Mutating a minibinder against a Mycobacterium DUF1876 protein

The target was a DUF1876 domain-containing protein from Mycobacterium.

Target sequence: MTTIPDNIAPVHAPPDAIEVHDWVPRGEGLAVRVFDGTVREAAGFTIQVGGVQHENGTCRRWVGIEAAGRTVGATMEPESIRQLSAALSAAADEIEARR

Starting binder: DRLRRVLERIEGWPELSEEEREDLLREFAEALESASAEEIRRAAKYVASLMGRDGDPSGYWEFRAIIREALRRR

Backbone model:
Amino acid sequence: MTTIPDNIAPVHAPPDAIEVHDWVPRGEGLAVRVFDGTVREAAGFTIQVGGVQHENGTCRRWVGIEAAGRTVGATMEPESIRQLSAALSAAADEIEARR
Amino acid sequence: DRLRRVLERIEGWPELSEEEREDLLREFAEALESASAEEIRRAAKYVASLMGRDGDPSGYWEFRAIIREALRRR
């Protein structure tokens, strides 16, 4: 029987995490913990990167968008974020073309 | 106190209707009005520890938006 050291190296925080929360058990899955990544502010919106980390170290990440103390877009995947960005840019272009 | 009572109700978040969730979020925001910054930070850690169990941060993020606004006003 191979003996594992008493202080097994902990699962390292995600490298992009600014804050990591406590591990919580899941029913039939690995425990998970929420982490908060970078925050950006623009035009009255708060753009938060964050996600969950599993006990095996793997992560899932999303973007959340907040305005005036409320979530206005939650758990956005990168593809959705890029679509929103393109739509906003197009709208701005339309307005400027009419100046 | 108000904050503690609201936090106790958060455990049932997945079973709440949309209207019940809105009511709970409103009550949470109200409870934070009289809470110290330290109490607010402790509440944030508690909510994150409860809402992460589904492997999806969306519930936690609803509360975090309220927490961020409350701390901004300090």
């Amino acid at each position: 029987m191979t003996t594992i050291p008493d202080n097994i190296a902990p699962v390292h925080a995600p490298p992009d995490a600014i804050e990591v929360h406590d591990w919580v058990p899941r029913g039939e899955g690995l425990a998970v913990r929420v982490f908060d990544g970078t925050v950006r502010e623009a035009a009255g919106f708060t753009i938060q990167v964050g996600g969950v980390q599993h006990e095996n170290g793997t992560c899932r990440r999303w973007v959340g968008i907040e305005a005036a103390g409320r979530t206005v877009g939650a758990t956005m995947e990168p593809e959705s974020i890029r679509q929103l960005s393109a739509a906003l840019s197009a709208a701005a272009d339309e307005i400027e073309a009419r100046r | 106190d108000r904050l503690r009572r609201v936090l106790e109700r958060i455990e049932g978040w997945p079973e709440l209707s949309e209207e019940e969730r809105e009511d709970l979020l409103r009550e949470f925001a109200e409870a934070l009005e009289s809470a110290s910054a330290e109490e607010i930070r402790r509440a944030a850690k508690y909510v994150a520890s409860l809402m992460g169990r589904d492997g999806d941060p969306s519930g936690y993020w609803e509360f975090r938006a309220i927490i961020r606004e409350a701390l901004r006003r300090r």

All structures and binding effects described here were computed, and none should be taken as an experimental finding.

1. The first candidate carried G52→I and Y60→R. Binder G52, in helix 3, grazed target V32 and V34, while Y60, in helix 4, hydrogen-bonded to target H21 and D36 and rested against V34. Bearing both mutations, the binder was predicted to bind far less strongly, so the starting design remained the baseline. No reliable bound arrangement emerged. Crowding by isoleucine or loss of the tyrosine ring could have been responsible.

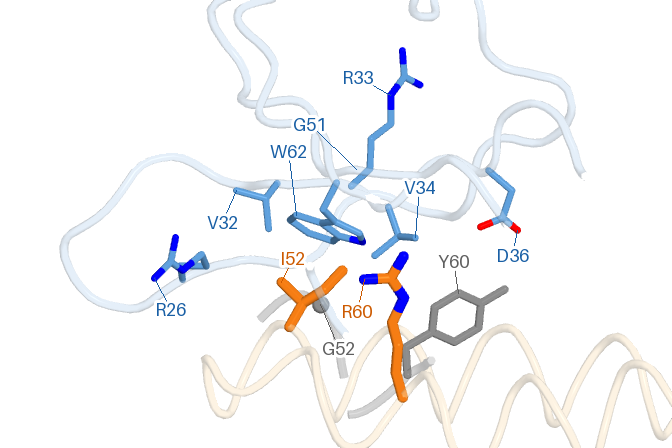
G52→I and Y60→R near target V32, V34 and D36, with old side chains gray, new ones orange and target residues blue. These views use one predicted model apiece and draw its polar contacts as dashes; the text counts only contacts that most of the models share.

2. Next came R26→E and W61→F. Binder R26, in helix 2, had no stable contact, while W61, in helix 4, lay against target G50, W62, V63, G64 and T75. For this pair, modelled binding was much tighter, and both mutations entered the baseline. E26 formed a salt bridge with target R70, and F61 kept the tryptophan's partners and added Q48, although binder R64 lost its bridge to target E66. Better charge pairing, a better-fitting ring or both may have helped.

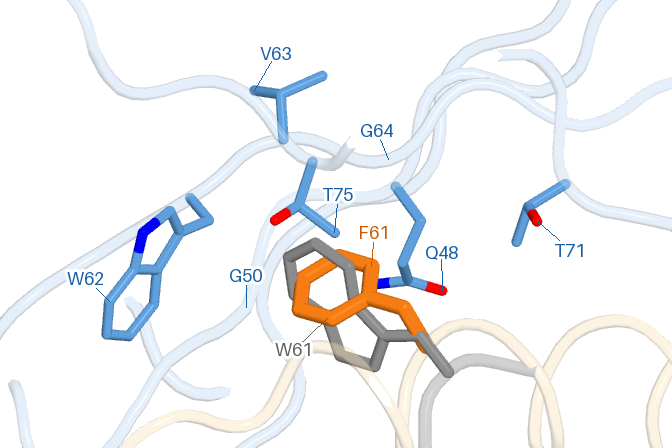
W61→F among target Q48, G50, W62, V63, G64 and T75.

3. A65→L enlarged a helix 4 residue that nestled against target E66 and R70. The outcome was a large predicted loss of binding, and the baseline stood. The binder could no longer be placed with confidence, suggesting that a space suited to a methyl group could not take leucine.

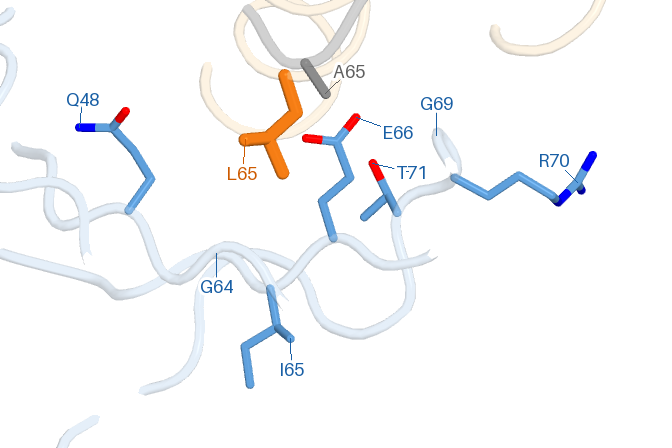
A65→L beside target Q48, E66 and R70.

4. This candidate combined D54→N and R64→Q. Binder D54, in helix 3, brushed target R26, while R64, in helix 4, touched target Q48 and formed a salt bridge with D36. With these mutations, the binder was expected to bind far less strongly, and neither was kept. N54 still brushed the same residue, and Q64 retained Q48 but offered D36 only a hydrogen bond. Losing the positive charge opposite that aspartate was the likelier cause.

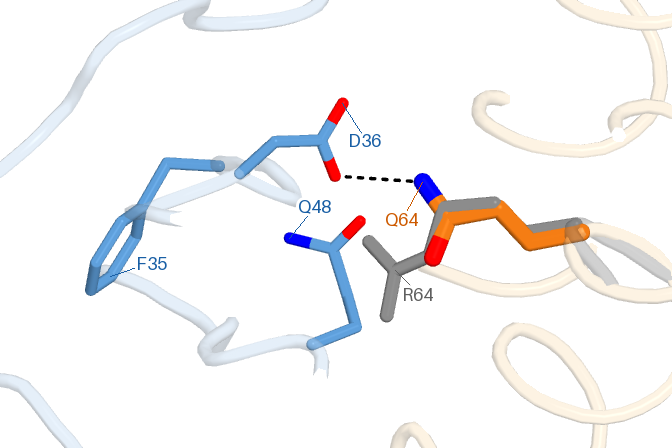
R64→Q with target F35, D36 and Q48.

5. E22→Q and A65→S were tried together. Binder E22, in helix 2, formed a salt bridge with target R70, and A65 sat against target E66 and R70. Here, computed binding was much looser, so the baseline held. S65 hydrogen-bonded to target Q48 and E66, but Q22 made no lasting contact. Among other shifts, binder E26 lost its bridge to R70 and Y60 its bond to target H21. The new polar contacts perhaps could not repay the loss of both R70 bridges.

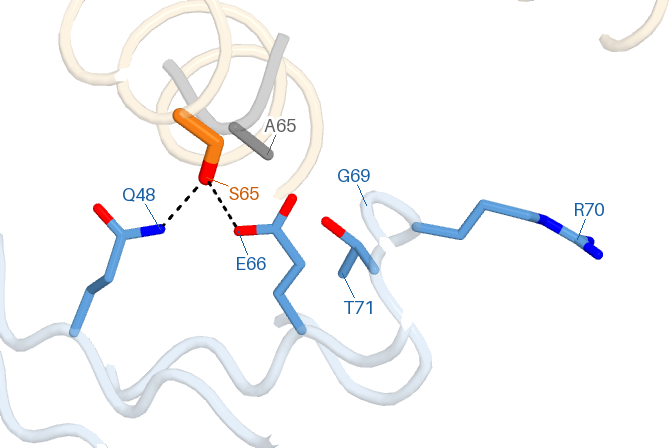
A65→S near target Q48, E66 and R70.

6. E26→D shortened the binder acid paired with target R70, and F61→L replaced the ring covering the target's strands around G50 and G64. The result was a large loss of modelled binding, and both were discarded. D26 preserved the salt bridge, whereas L61 only skimmed target W62, T71 and T75. This pointed toward position 61: glycines leave a strand surface exposed, and a flat ring probably covered it better than a branched chain.

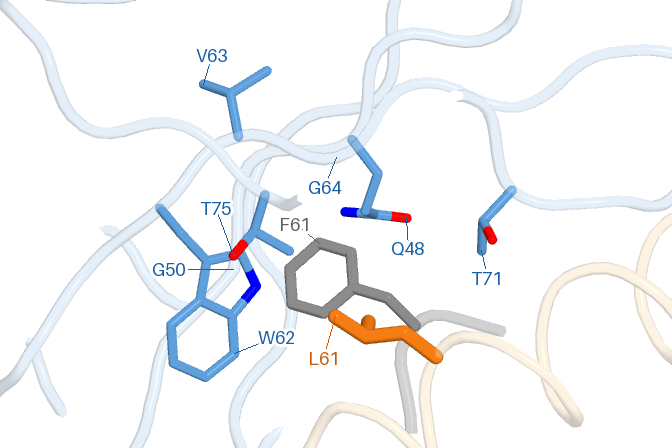
F61→L with target G50, W62, G64, T71 and T75.

7. The next mutations were A44→L and I66→V. Binder A44, in helix 3, had no regular partner, and I66, in helix 4, leaned on target R70. Carrying both, the binder was predicted to bind more strongly and became the baseline. L44 reached target H21, while the backbone of V66 hydrogen-bonded to that of target G69. Leucine may have added buried surface, and the smaller valine may have let the target loop approach, but their effects were not separated.

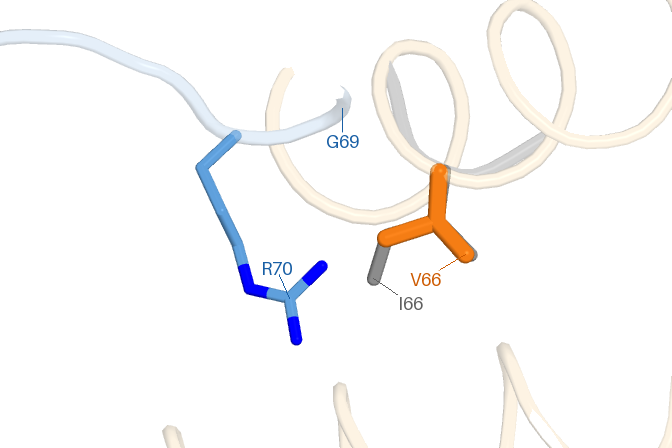
I66→V beside target G69 and R70.

8. E26→H came with L44→E. In this baseline, binder E26 only grazed target R70, and L44 rested on target H21. For these two, predicted binding was far looser, and neither was retained. H26 found no stable partner, E44 sat near the acidic target residues E19 and D36, and helix 4 lost some packing. Repulsion between like charges plausibly contributed, as might the missing acid at position 26.

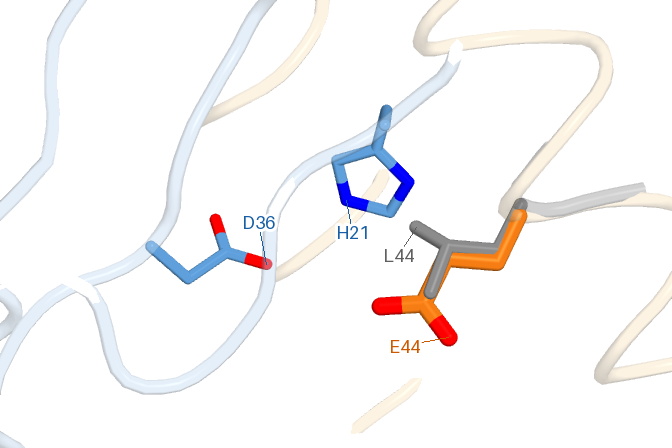
L44→E near target H21 and D36.

9. P57→M changed a helix 4 residue that touched target W62. The outcome was a gain in computed binding, and the mutation joined the baseline. M57 contacted target V34, G51 and V52 as well as W62. Its long, flexible side chain probably filled this nonpolar patch more fully, outweighing lost packing between binder L25 and target R70 and between binder R64 and target D36.

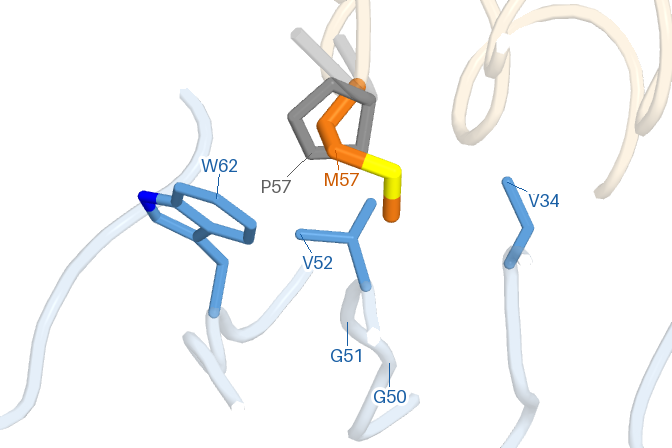
P57→M among target V34, G51, V52 and W62.

10. R64→K altered the binder residue that formed a salt bridge with target D36. Bearing lysine, the binder was predicted to bind about as strongly, so the baseline kept arginine. K64 maintained the bridge and lay against D36, while binder M57 and S58 gained contacts with target G50 and T75, respectively. Alongside the earlier glutamine, this suggested that positive charge mattered more than arginine's shape.

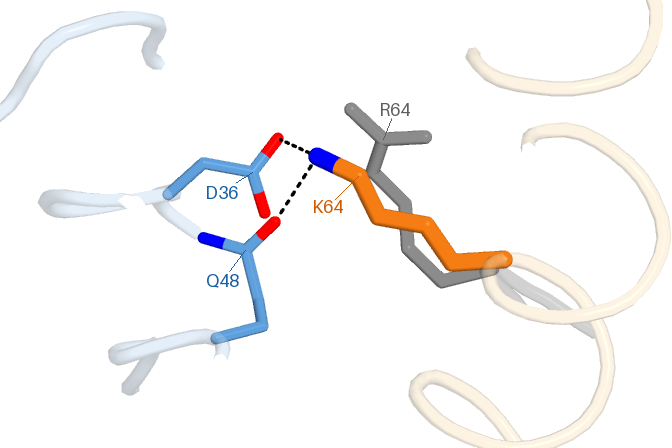
R64→K with target D36 and Q48.

11. S49→E and D54→L both lay in helix 3. Binder S49 lightly touched target D22 and V24, and D54 now had no persistent contact. For this candidate, modelled binding roughly matched the baseline, which stayed. E49 pressed against D22 and V24, binder R53 also reached V24, and L54 remained unengaged. Added packing may have been offset by placing one acid beside another.

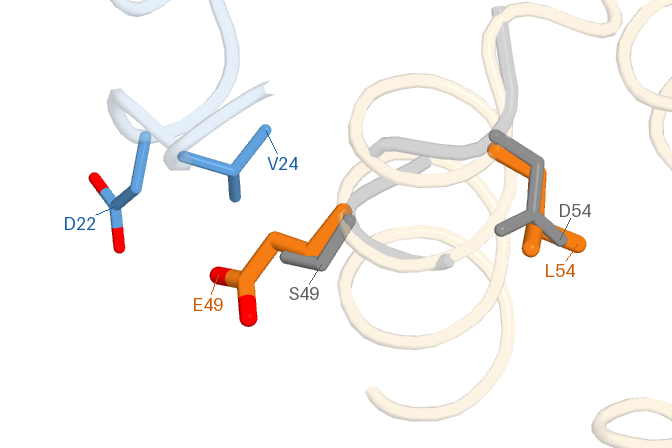
S49→E and D54→L with target D22 and V24.

12. G52→A was paired with R68→Q. Binder G52 skirted target V24, R26, V32 and V34. Binder R68, in helix 4, lay across target V39 and T46, hydrogen-bonded to Q48 and formed a salt bridge with E66. The result was a predicted loss of binding, and the pair was dropped. A52 settled against V24, but Q68 held none of arginine's contacts, probably because it lacked both the reach and the charge.

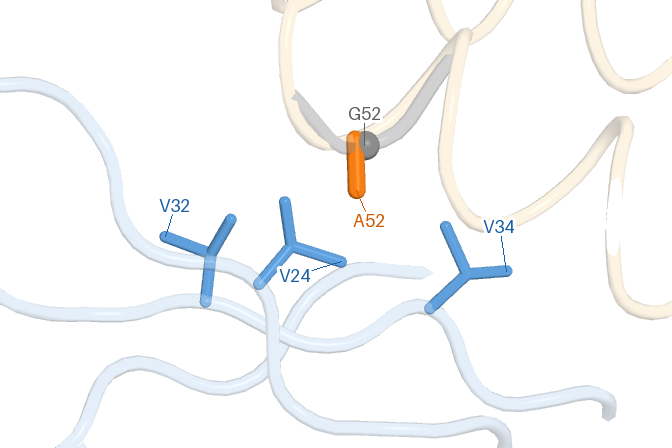
G52→A near target V24, V32 and V34.

13. E62→Q neutralized a helix 4 residue that touched and hydrogen-bonded to target T71. With this mutation, expected binding strength was essentially unchanged, and the baseline remained. Q62 kept the packing without the hydrogen bond, and binder R64 regained packing against target D36. Neither the charge nor that bond seemed essential.

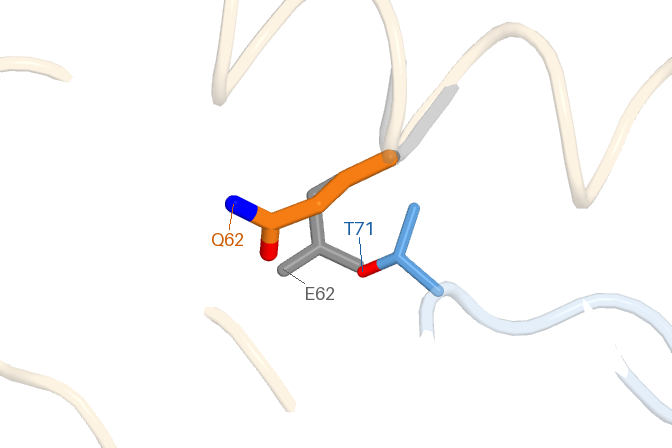
E62→Q beside target T71.

14. K45→N accompanied Y60→G. Binder K45, in helix 3, brushed target H21, while Y60 hydrogen-bonded to target H21 and D36 and covered V34. In this case, predicted binding was far looser, and both were rejected. No dependable complex was obtained. Glycine removed the ring and its hydroxyl and also tends to destabilize helices, making position 60 the likelier cause.

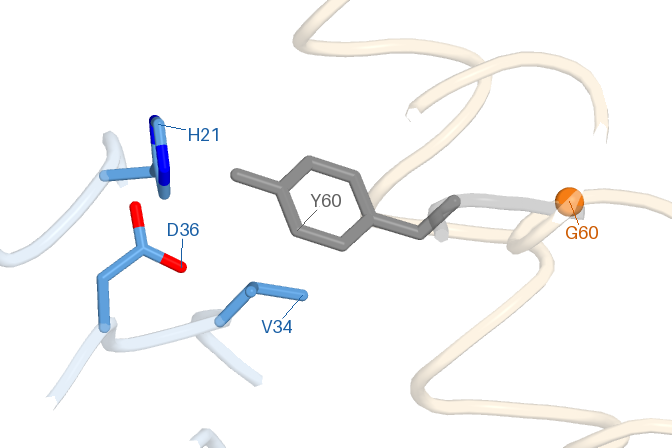
Y60→G with target H21, V34 and D36.

15. S58→N was combined with R64→K in helix 4. Binder S58 scarcely reached target T75, and R64 paired with target D36. The outcome was no real change in computed binding, leaving the baseline in place. N58 hydrogen-bonded to the backbone and side chain of T75, and K64 kept the salt bridge and touched target Q48. The new hydrogen bonds may merely have replaced bonds to water.

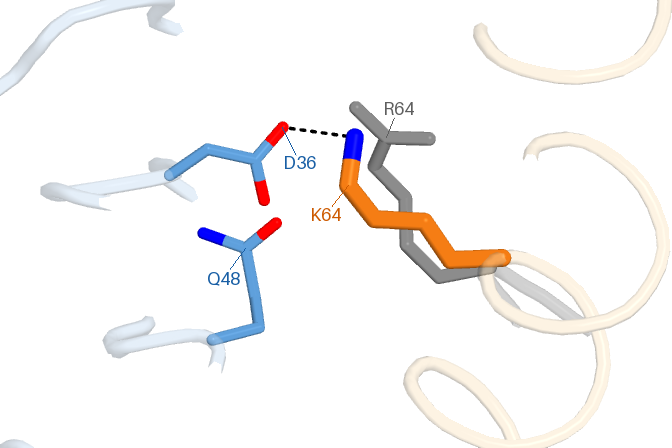
R64→K beside target D36 and Q48.

16. I10→V and K45→R were conservative swaps. Binder I10, in helix 1, had no stable target contact, and K45 just reached target H21. Bearing both, the binder was predicted to bind with about the same strength, and neither was adopted. V10 stayed unengaged and R45 only grazed H21, which likely explained the indifference.

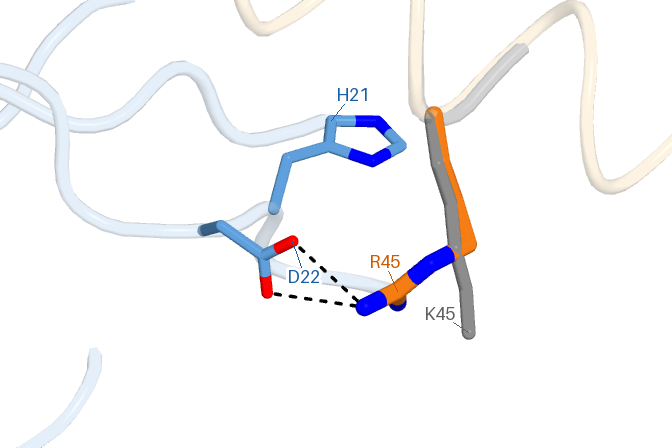
K45→R near target H21 and D22.

The best design overall was candidate 9, carrying R26→E, A44→L, P57→M, W61→F and I66→V. It was predicted to bind far better than the starting binder, through a confidently modelled interface.

Final binder: DRLRRVLERIEGWPELSEEEREDLLEEFAEALESASAEEIRRALKYVASLMGRDGDMSGYFEFRAVIREALRRR

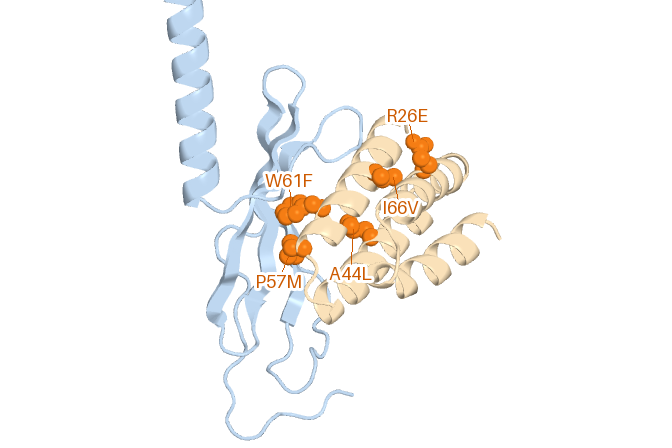
The final complex, with the target pale blue, the binder pale orange and side chains that differ from the start as orange spheres.

The predictions favored a binder that laid helix 4 across the target's strands. At its center were methionine at 57, reaching target V34, V52 and W62, and phenylalanine at 61, covering target G50 and G64. Tyrosine at 60 supplied both packing and hydrogen bonds. Around these, the favored charges complemented the target: arginine or lysine at binder position 64 for target D36, arginine at 68 for E66, and acids at 22 and 26 for R70. Binder L44 and V66 helped as a pair.

The predictions disfavored bulk at binder position 65, where alanine fared best. They also argued against replacing Y60, losing the ring at 61, neutralizing 22, 64 or 68, and putting an acid at 44, although each of those changes was tested only alongside another mutation.